# Tuning a minibinder against a bacterial DUF4440 protein

The target is a bacterial DUF4440 domain-containing protein. Its binding site spans helices, strands and loops, and combines many aromatic side chains with several charged ones.

Target sequence: MLKQIFLPIFLLLFLACEPQNLPPDPAKLKQEIFDAEAAFAEMAAEKGIAEAFYTFAAEDAVIKRENDTLIMGRVAIRQYYSAPFYQSAKVEWKPDFIKVSTHGDLAYTYGKFTWSSQDSTGKVNKIKGVFHTVWQRQADGNWKYVWD

Starting minibinder, 73 residues: DDYDEYTDEERQIIRRMLMKALDRVSNGLPVKVKVPLGGKEYDLYADENTDEKTKEKVKSMLISLILMLIPNR

Folding the sequences together gives this model.
Amino acid sequence: MLKQIFLPIFLLLFLACEPQNLPPDPAKLKQEIFDAEAAFAEMAAEKGIAEAFYTFAAEDAVIKRENDTLIMGRVAIRQYYSAPFYQSAKVEWKPDFIKVSTHGDLAYTYGKFTWSSQDSTGKVNKIKGVFHTVWQRQADGNWKYVWD
Amino acid sequence: DDYDEYTDEERQIIRRMLMKALDRVSNGLPVKVKVPLGGKEYDLYADENTDEKTKEKVKSMLISLILMLIPNR
């Protein structure tokens, strides 16, 4: 008389909680982007807009300009800004809005820019507009724009 | 002050033309530009016989006109 003992297979459901990644401090992340925009604007003022747009560009950055033109890559972006106008007029800006991803790896800004120049009578002429910029944290931890 | 008689494509063409003219006069080359913008007609001329004060006024005016057409930083 052999009684087969039926062993119940206990399926152990491991409730694997994904590791909780505590989000970086949102205020600190916003300050990082504010500082990146400020450094970008400062370089434009001190070294010219071509050098600023080159230095702060990701390698594969894209800018959209008039007539839906896409200028692709940081070298082409610098060449776009090589025209003499960009050496003769001044530009300044600040972000009005900053949002950073929860993981702190992507951000976007918008704000106002002002172009100015002094004419032959000594009058300062100004034009205002809006920028919208996407920033991506690079492997080295620095922020570069990927879209403008 | 706002000038909006032109389409975006026309504004780009005019802006590119004015930037080329600025580059030419900056290199001592002749320029002749006639453009209606902002309710005024601008008639800008310089050649190798034009004095330096007049050339600087032409450059300054070209910069001011380009400024009116800049859509981005």

All structures and outcomes here are computed rather than measured, with binding changes taken from how a structure prediction model scores each interface. Each variant is built on and compared with the best design so far, called the template.

## R15K and D23E

In the binder's first helix, Arg15 forms a salt bridge with target Glu66, and Asp23 rests against target Pro84. Replacing both gives a predicted gain, and this variant becomes the template.

Lys15 keeps the salt bridge and adds a hydrogen bond to target Tyr80, while Glu23 stays on Pro84. The shorter lysine may fit better, but either replacement could be responsible.

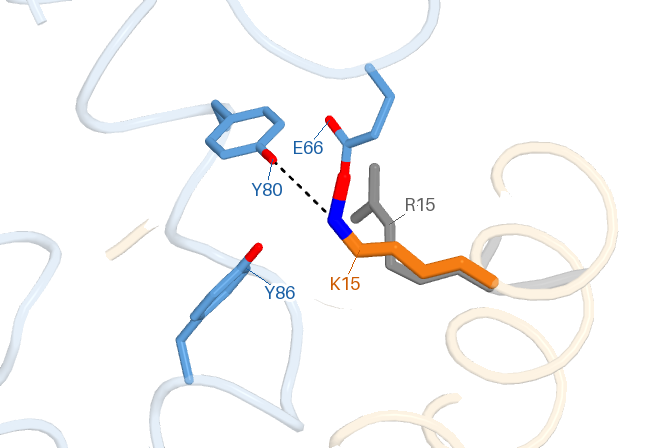
R15K with target Glu66, Tyr80 and Tyr86, showing the old side chain in gray, the new in orange and target residues in blue. The close-ups each come from a single predicted structure, whose polar contacts are dashed; the text follows the consensus of the predictions, so the two can differ.

## D8P

Binder Asp8, in the first helix, has no steady target contact. With proline there, the design is predicted to bind better, so D8P is kept.

Pro8 only grazes target Asn67, but binder Gln12 and Lys15 gain hydrogen bonds to target Thr69 and Tyr86, respectively. Proline's rigidity may help position the helix.

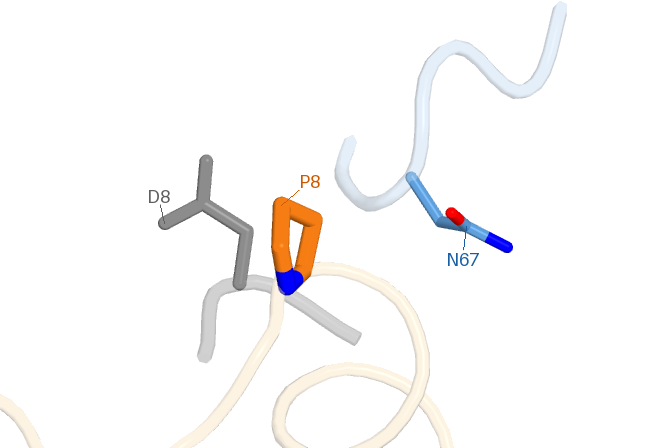
D8P beside target Asn67.

## P8Q, I66R, I70V and N72I

Binder Pro8 grazes target Asn67, and Ile66, in the second helix, touches target Phe85. In the binder's tail loop, Ile70 meets target Phe85, Tyr86 and Trp115, while Asn72 touches target Arg65 and hydrogen-bonds through its backbone to Trp115. The result is a large predicted loss.

The model cannot place this binder reliably, so contacts offer no explanation. A charge beside Phe85 is one possible cause.

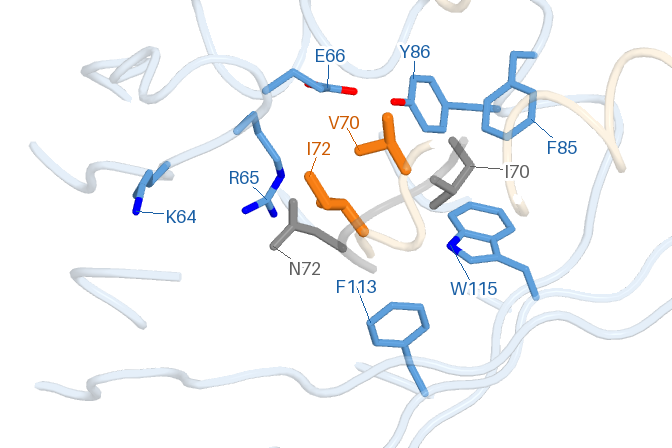
N72I and I70V with target Arg65, Phe85, Tyr86 and Trp115.

## P8D, P36K, S64N and N72G

Alongside binder Pro8 and Asn72, this changes Pro36, a strand residue without steady target contact, and Ser64, which brushes target Asp119 and Asn125 from the second helix. Predicted binding is about the same, and the template stays.

Asn64 hydrogen-bonds to target Ser117 and Asn125. Gly72 keeps the backbone bond but leaves target Arg65, and binder Leu67 loses target Lys126 and Ile127. Gains and losses may cancel.

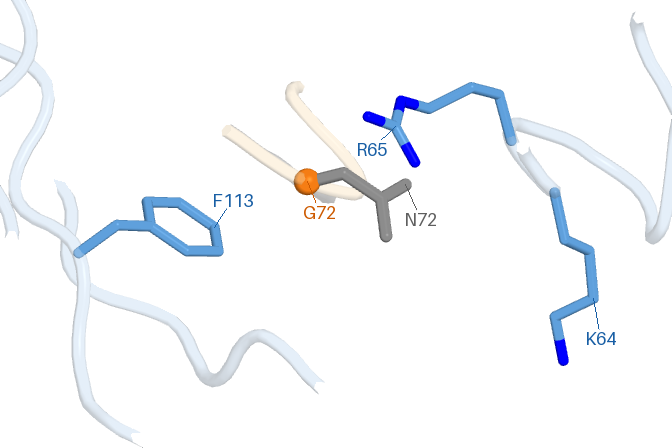
N72G with target Lys64, Arg65 and Phe113.

## S64N

Here binder Ser64, lightly touching target Asp119 and Asn125, is replaced alone. The score hardly moves, so the template keeps serine. Asn64 hydrogen-bonds to Asn125, perhaps only repaying the cost of displacing water.

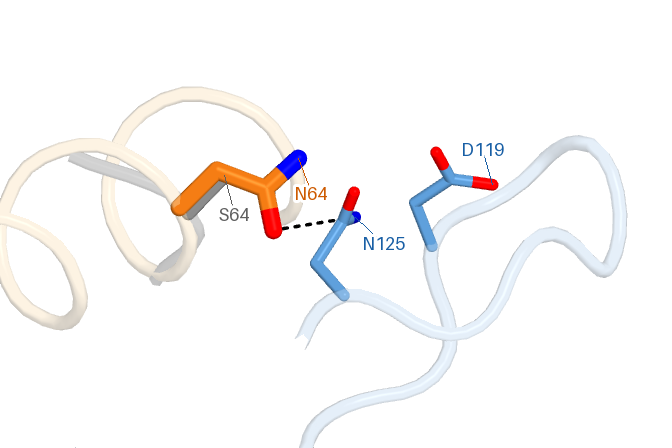
S64N with target Asp119 and Asn125.

## S60H and R73I

Binder Ser60, in the second helix, contacts target Asp119 and Ser120. The binder's terminal Arg73 lies among target Phe40, Phe53, Trp93, Phe113 and Phe131, with salt bridges to Glu37 and Asp148 and a hydrogen bond to Thr133. The modelled interaction gets weaker.

His60 keeps its neighbors. Ile73 retains most of the aromatic contacts but loses the salt bridges and the Thr133 bond, which is the likelier cause.

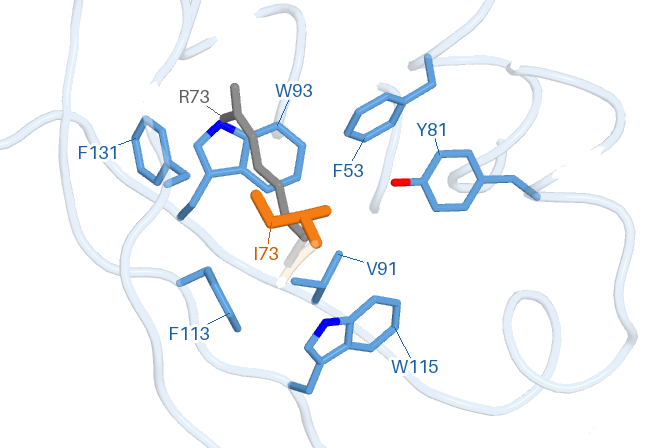
R73I among target Phe53, Trp93, Phe113 and Phe131.

## Q12H and L67I

Binder Gln12, in the first helix, hydrogen-bonds to target Glu66, Asn67 and Thr69. Leu67, in the second, nestles against target Phe85, Trp115 and Asn125 through Ile127. This pair is inferior by the score.

His12 loses those hydrogen bonds, and Ile67 trades target Asn125 and Lys126 for Ala89, Ser116 and Ser117. Branching near the backbone may suit this spot poorly, though neither replacement is isolated.

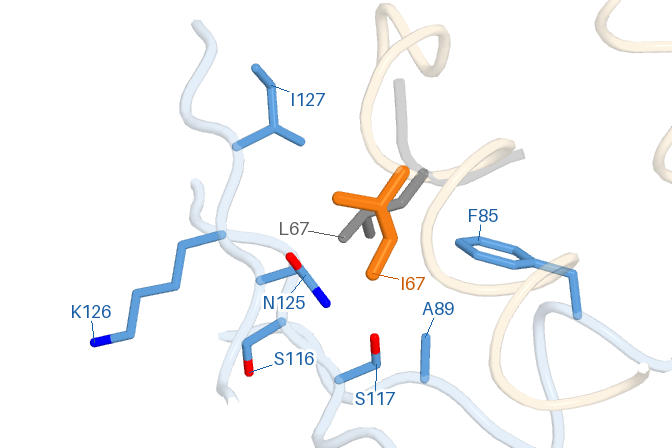
L67I with target Phe85, Ala89, Ser117 and Ile127.

## L67T and R73V

Binder Leu67 normally covers target Phe85 and Ile127, while Arg73 reaches the acids in the target's aromatic pocket. With both shortened, the variant is predicted to bind worse.

Thr67 hydrogen-bonds to target Ser117 but leaves Phe85 and Ile127, and Val73 makes no salt bridges. Both losses plausibly contribute.

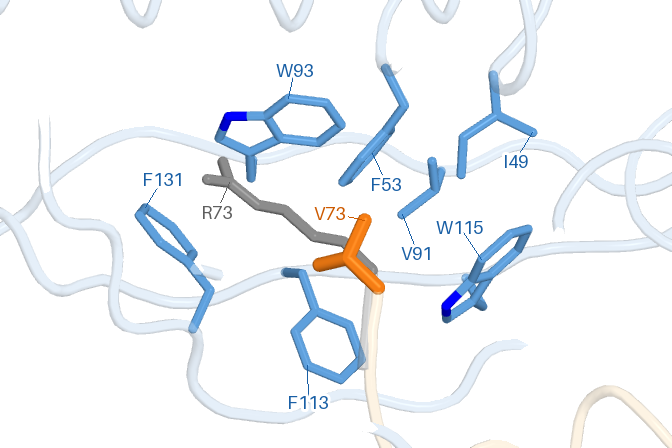
R73V among target Phe53, Val91, Trp93 and Phe113.

## M19F

Met19, in the binder's first helix, lies against target Phe85 and Tyr86. Phenylalanine brings a predicted loss.

The ring keeps both neighbors and adds target Ala83, but binder Lys15 loses its hydrogen bond to Tyr86. Flexible methionine probably accommodates this surface better than a rigid ring.

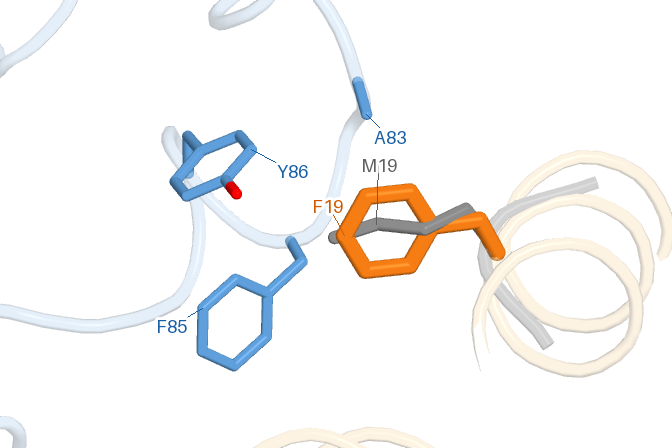
M19F with target Ala83, Phe85 and Tyr86.

## Q12A

Binder Gln12 hydrogen-bonds to target Asn67, Thr69 and the Glu66 backbone. Alanine leaves predicted binding essentially unchanged, and the template stands. Ala12 merely touches Glu66, suggesting that those bonds contribute little overall.

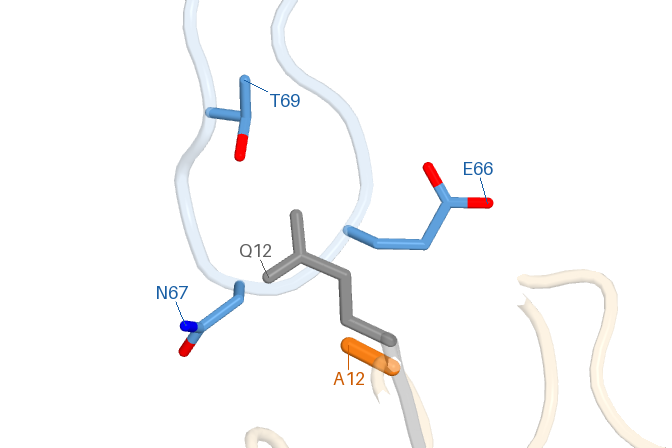
Q12A with target Glu66, Asn67 and Thr69.

## N72E

Binder Asn72 sits against target Arg65, with its backbone bonded to target Trp115. Glutamate weakens the modelled interaction.

Both contacts survive, but the new carboxylate lies close to target Glu66, and binder Arg73 loses target Phe40. Repulsion at the end of this longer side chain may disturb the tail.

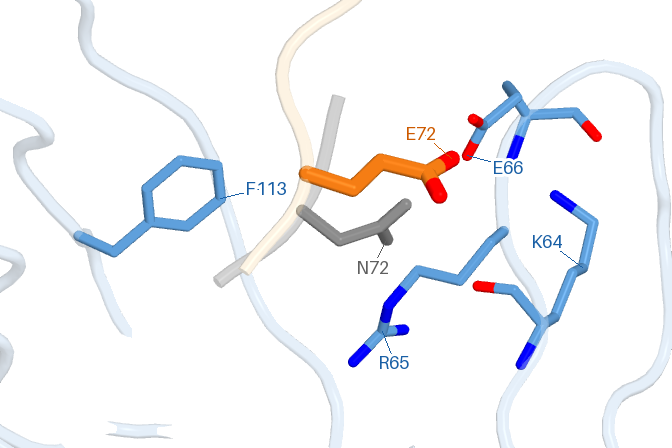
N72E with target Lys64, Arg65 and Glu66.

## Q12M

Binder Gln12, the polar partner of target Glu66, Asn67 and Thr69, now becomes methionine. The variant scores about level with the template and is not kept. Met12 touches Glu66 and Asn67 without hydrogen bonds, again suggesting a tolerant position.

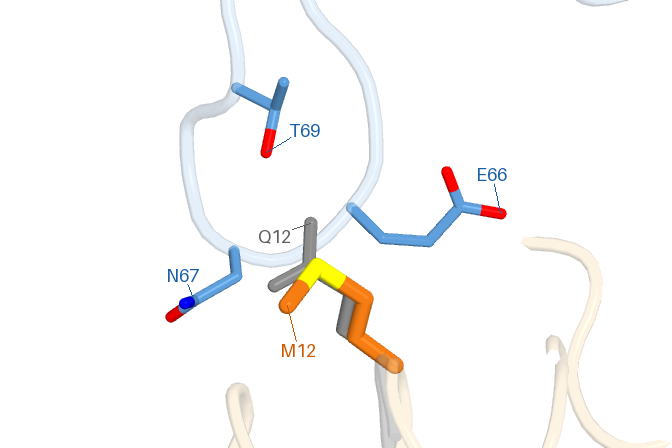
Q12M with target Glu66, Asn67 and Thr69.

## L22Y, I66T, I70V and N72E

Binder Leu22, in the first helix, joins Ile66 and Ile70 around target Phe85, while Asn72 adjoins target Arg65. This combination is predicted to bind worse.

Tyr22 adds target Ser88 and Thr66 stays on Phe85, but Val70 only skims target Trp115. Thinner packing may matter, although N72E alone already gives a predicted loss.

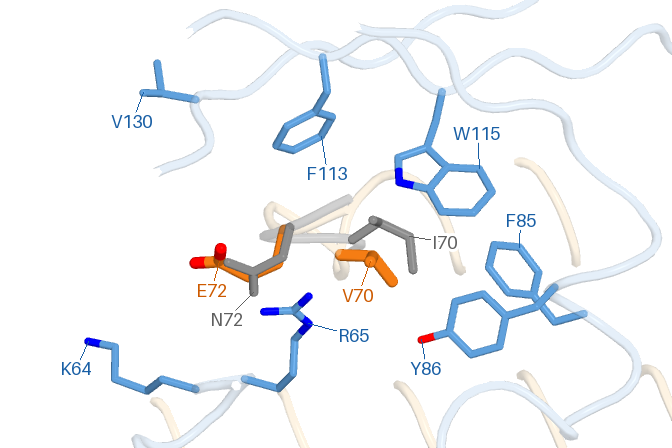
N72E and I70V with target Arg65, Phe85 and Trp115.

## I70Q and P71G

In the binder's tail, Ile70 contacts target Phe85, Tyr86 and Trp115, and Pro71 leans on target Glu66. A large predicted gain follows, making this the template.

Gln70 keeps Phe85 and Trp115, Gly71 brushes target Phe113 and Val130, and binder Leu67 adds target Ser116. Binder Lys15 loses its hydrogen bonds to the target tyrosines. These contacts hardly explain the size of the gain; glycine may let the tail settle with less strain.

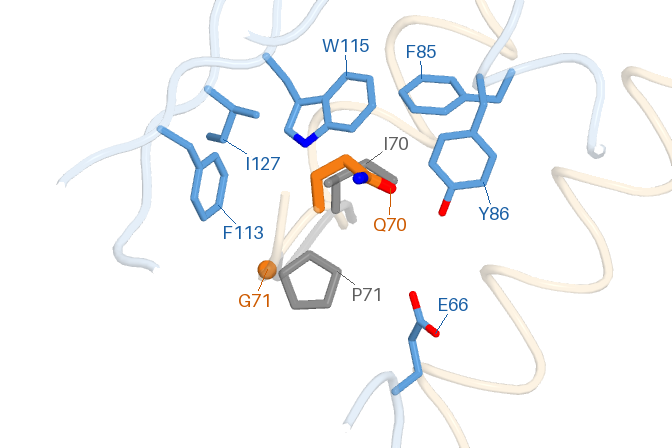
I70Q and P71G with target Glu66, Phe85, Phe113 and Trp115.

## E9A and L67H

Binder Glu9, in the first helix, makes a backbone hydrogen bond to target Asn67, and binder Leu67 sits against target Phe85, Trp115 and Ile127. The variant is far inferior by the score.

His67 keeps leucine's neighbors and adds a hydrogen bond to the backbone of target Asn125. Ala9 loses steady contact, and binder Gln12 loses its bonds to target Glu66 and Asn67. Burying a polar ring or loosening the first helix could be responsible.

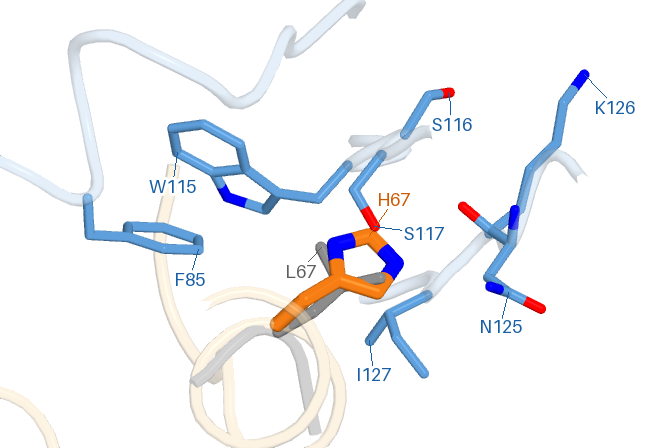
L67H with target Phe85, Trp115, Asn125 and Ile127.

## L67V and Q70S

Binder Leu67 and Gln70 both touch target Phe85 and Trp115. Shortening them makes the modelled interaction much weaker.

Val67 loses target Ser116 and Asn125, and Ser70 no longer reaches Phe85. The smaller side chains probably leave this patch underfilled.

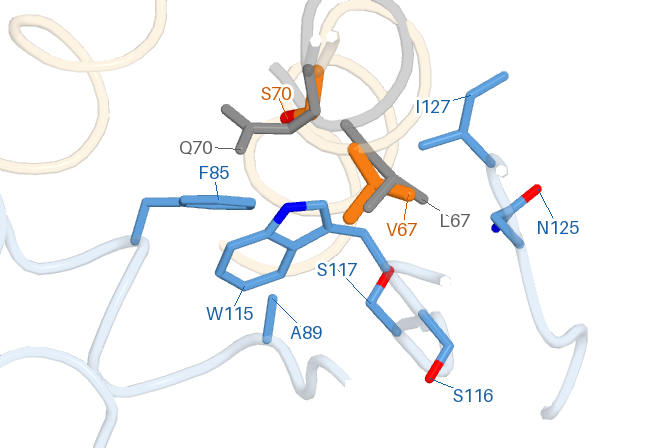
L67V and Q70S with target Phe85, Trp115 and Ile127.

## Q12A, S26V, P36D and N72D

Binder Gln12 bonds to target Glu66, Asn67 and Thr69, and binder Asn72 contacts target Arg65 and Trp115. Ser26, in the binder's first helix, and Pro36 have no steady target partners. The variant is predicted to bind better and becomes the template.

Ala12 touches Glu66, Val26 grazes target Pro84, and Asp36 still has no steady contact. Asp72 keeps asparagine's contacts and, being shorter than glutamate, may complement Arg65 while avoiding Glu66. No single replacement can be credited.

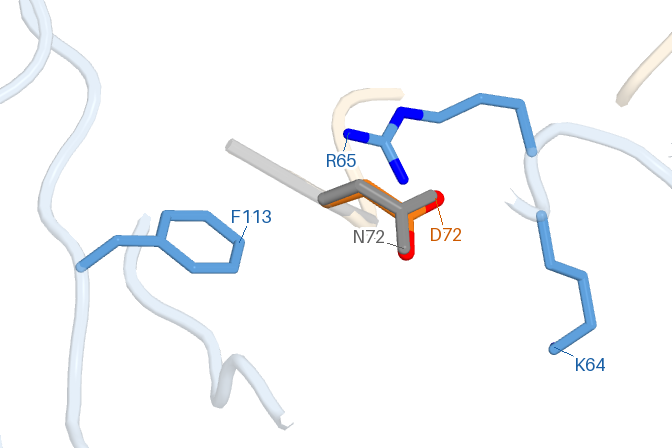
N72D with target Lys64, Arg65 and Phe113.

## The resulting design and what the target wants

Best design overall: DDYDEYTPEERAIIKRMLMKALERVVNGLPVKVKVDLGGKEYDLYADENTDEKTKEKVKSMLISLILMLQGDR

It carries D8P, Q12A, R15K, D23E, S26V, P36D, I70Q, P71G and N72D. Its interface is confidently modelled, and it is predicted to bind far better than the start.

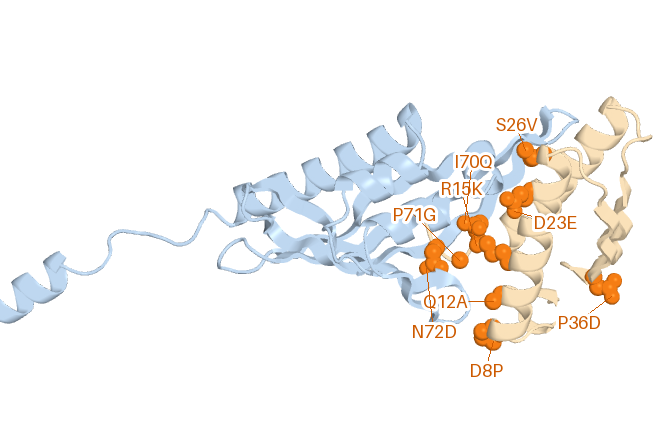
The final complex, with the target pale blue, the binder pale orange and side chains that differ from the start as orange spheres.

The predictions favor arginine at binder position 73, reaching through the target's aromatic pocket to Glu37 and Asp148, and leucine at 67, against target Phe85, Trp115 and Ile127. Every variant replacing either shows a predicted loss, though always alongside other replacements.

Binder Met19, Leu22, Ile63 and Ile66 supply an aliphatic surface around target Phe85, while binder Lys15 pairs with target Glu66. In the binder's tail, the predictions favor Gln70 together with Gly71, followed by asparagine or aspartate at 72.

They disfavor phenylalanine at binder position 19, glutamate at 72, and combinations that shorten 70, remove the charge at 73, or put polar or beta-branched residues at 67. Hydrogen bonds from positions 12 and 64 make little difference to predicted binding.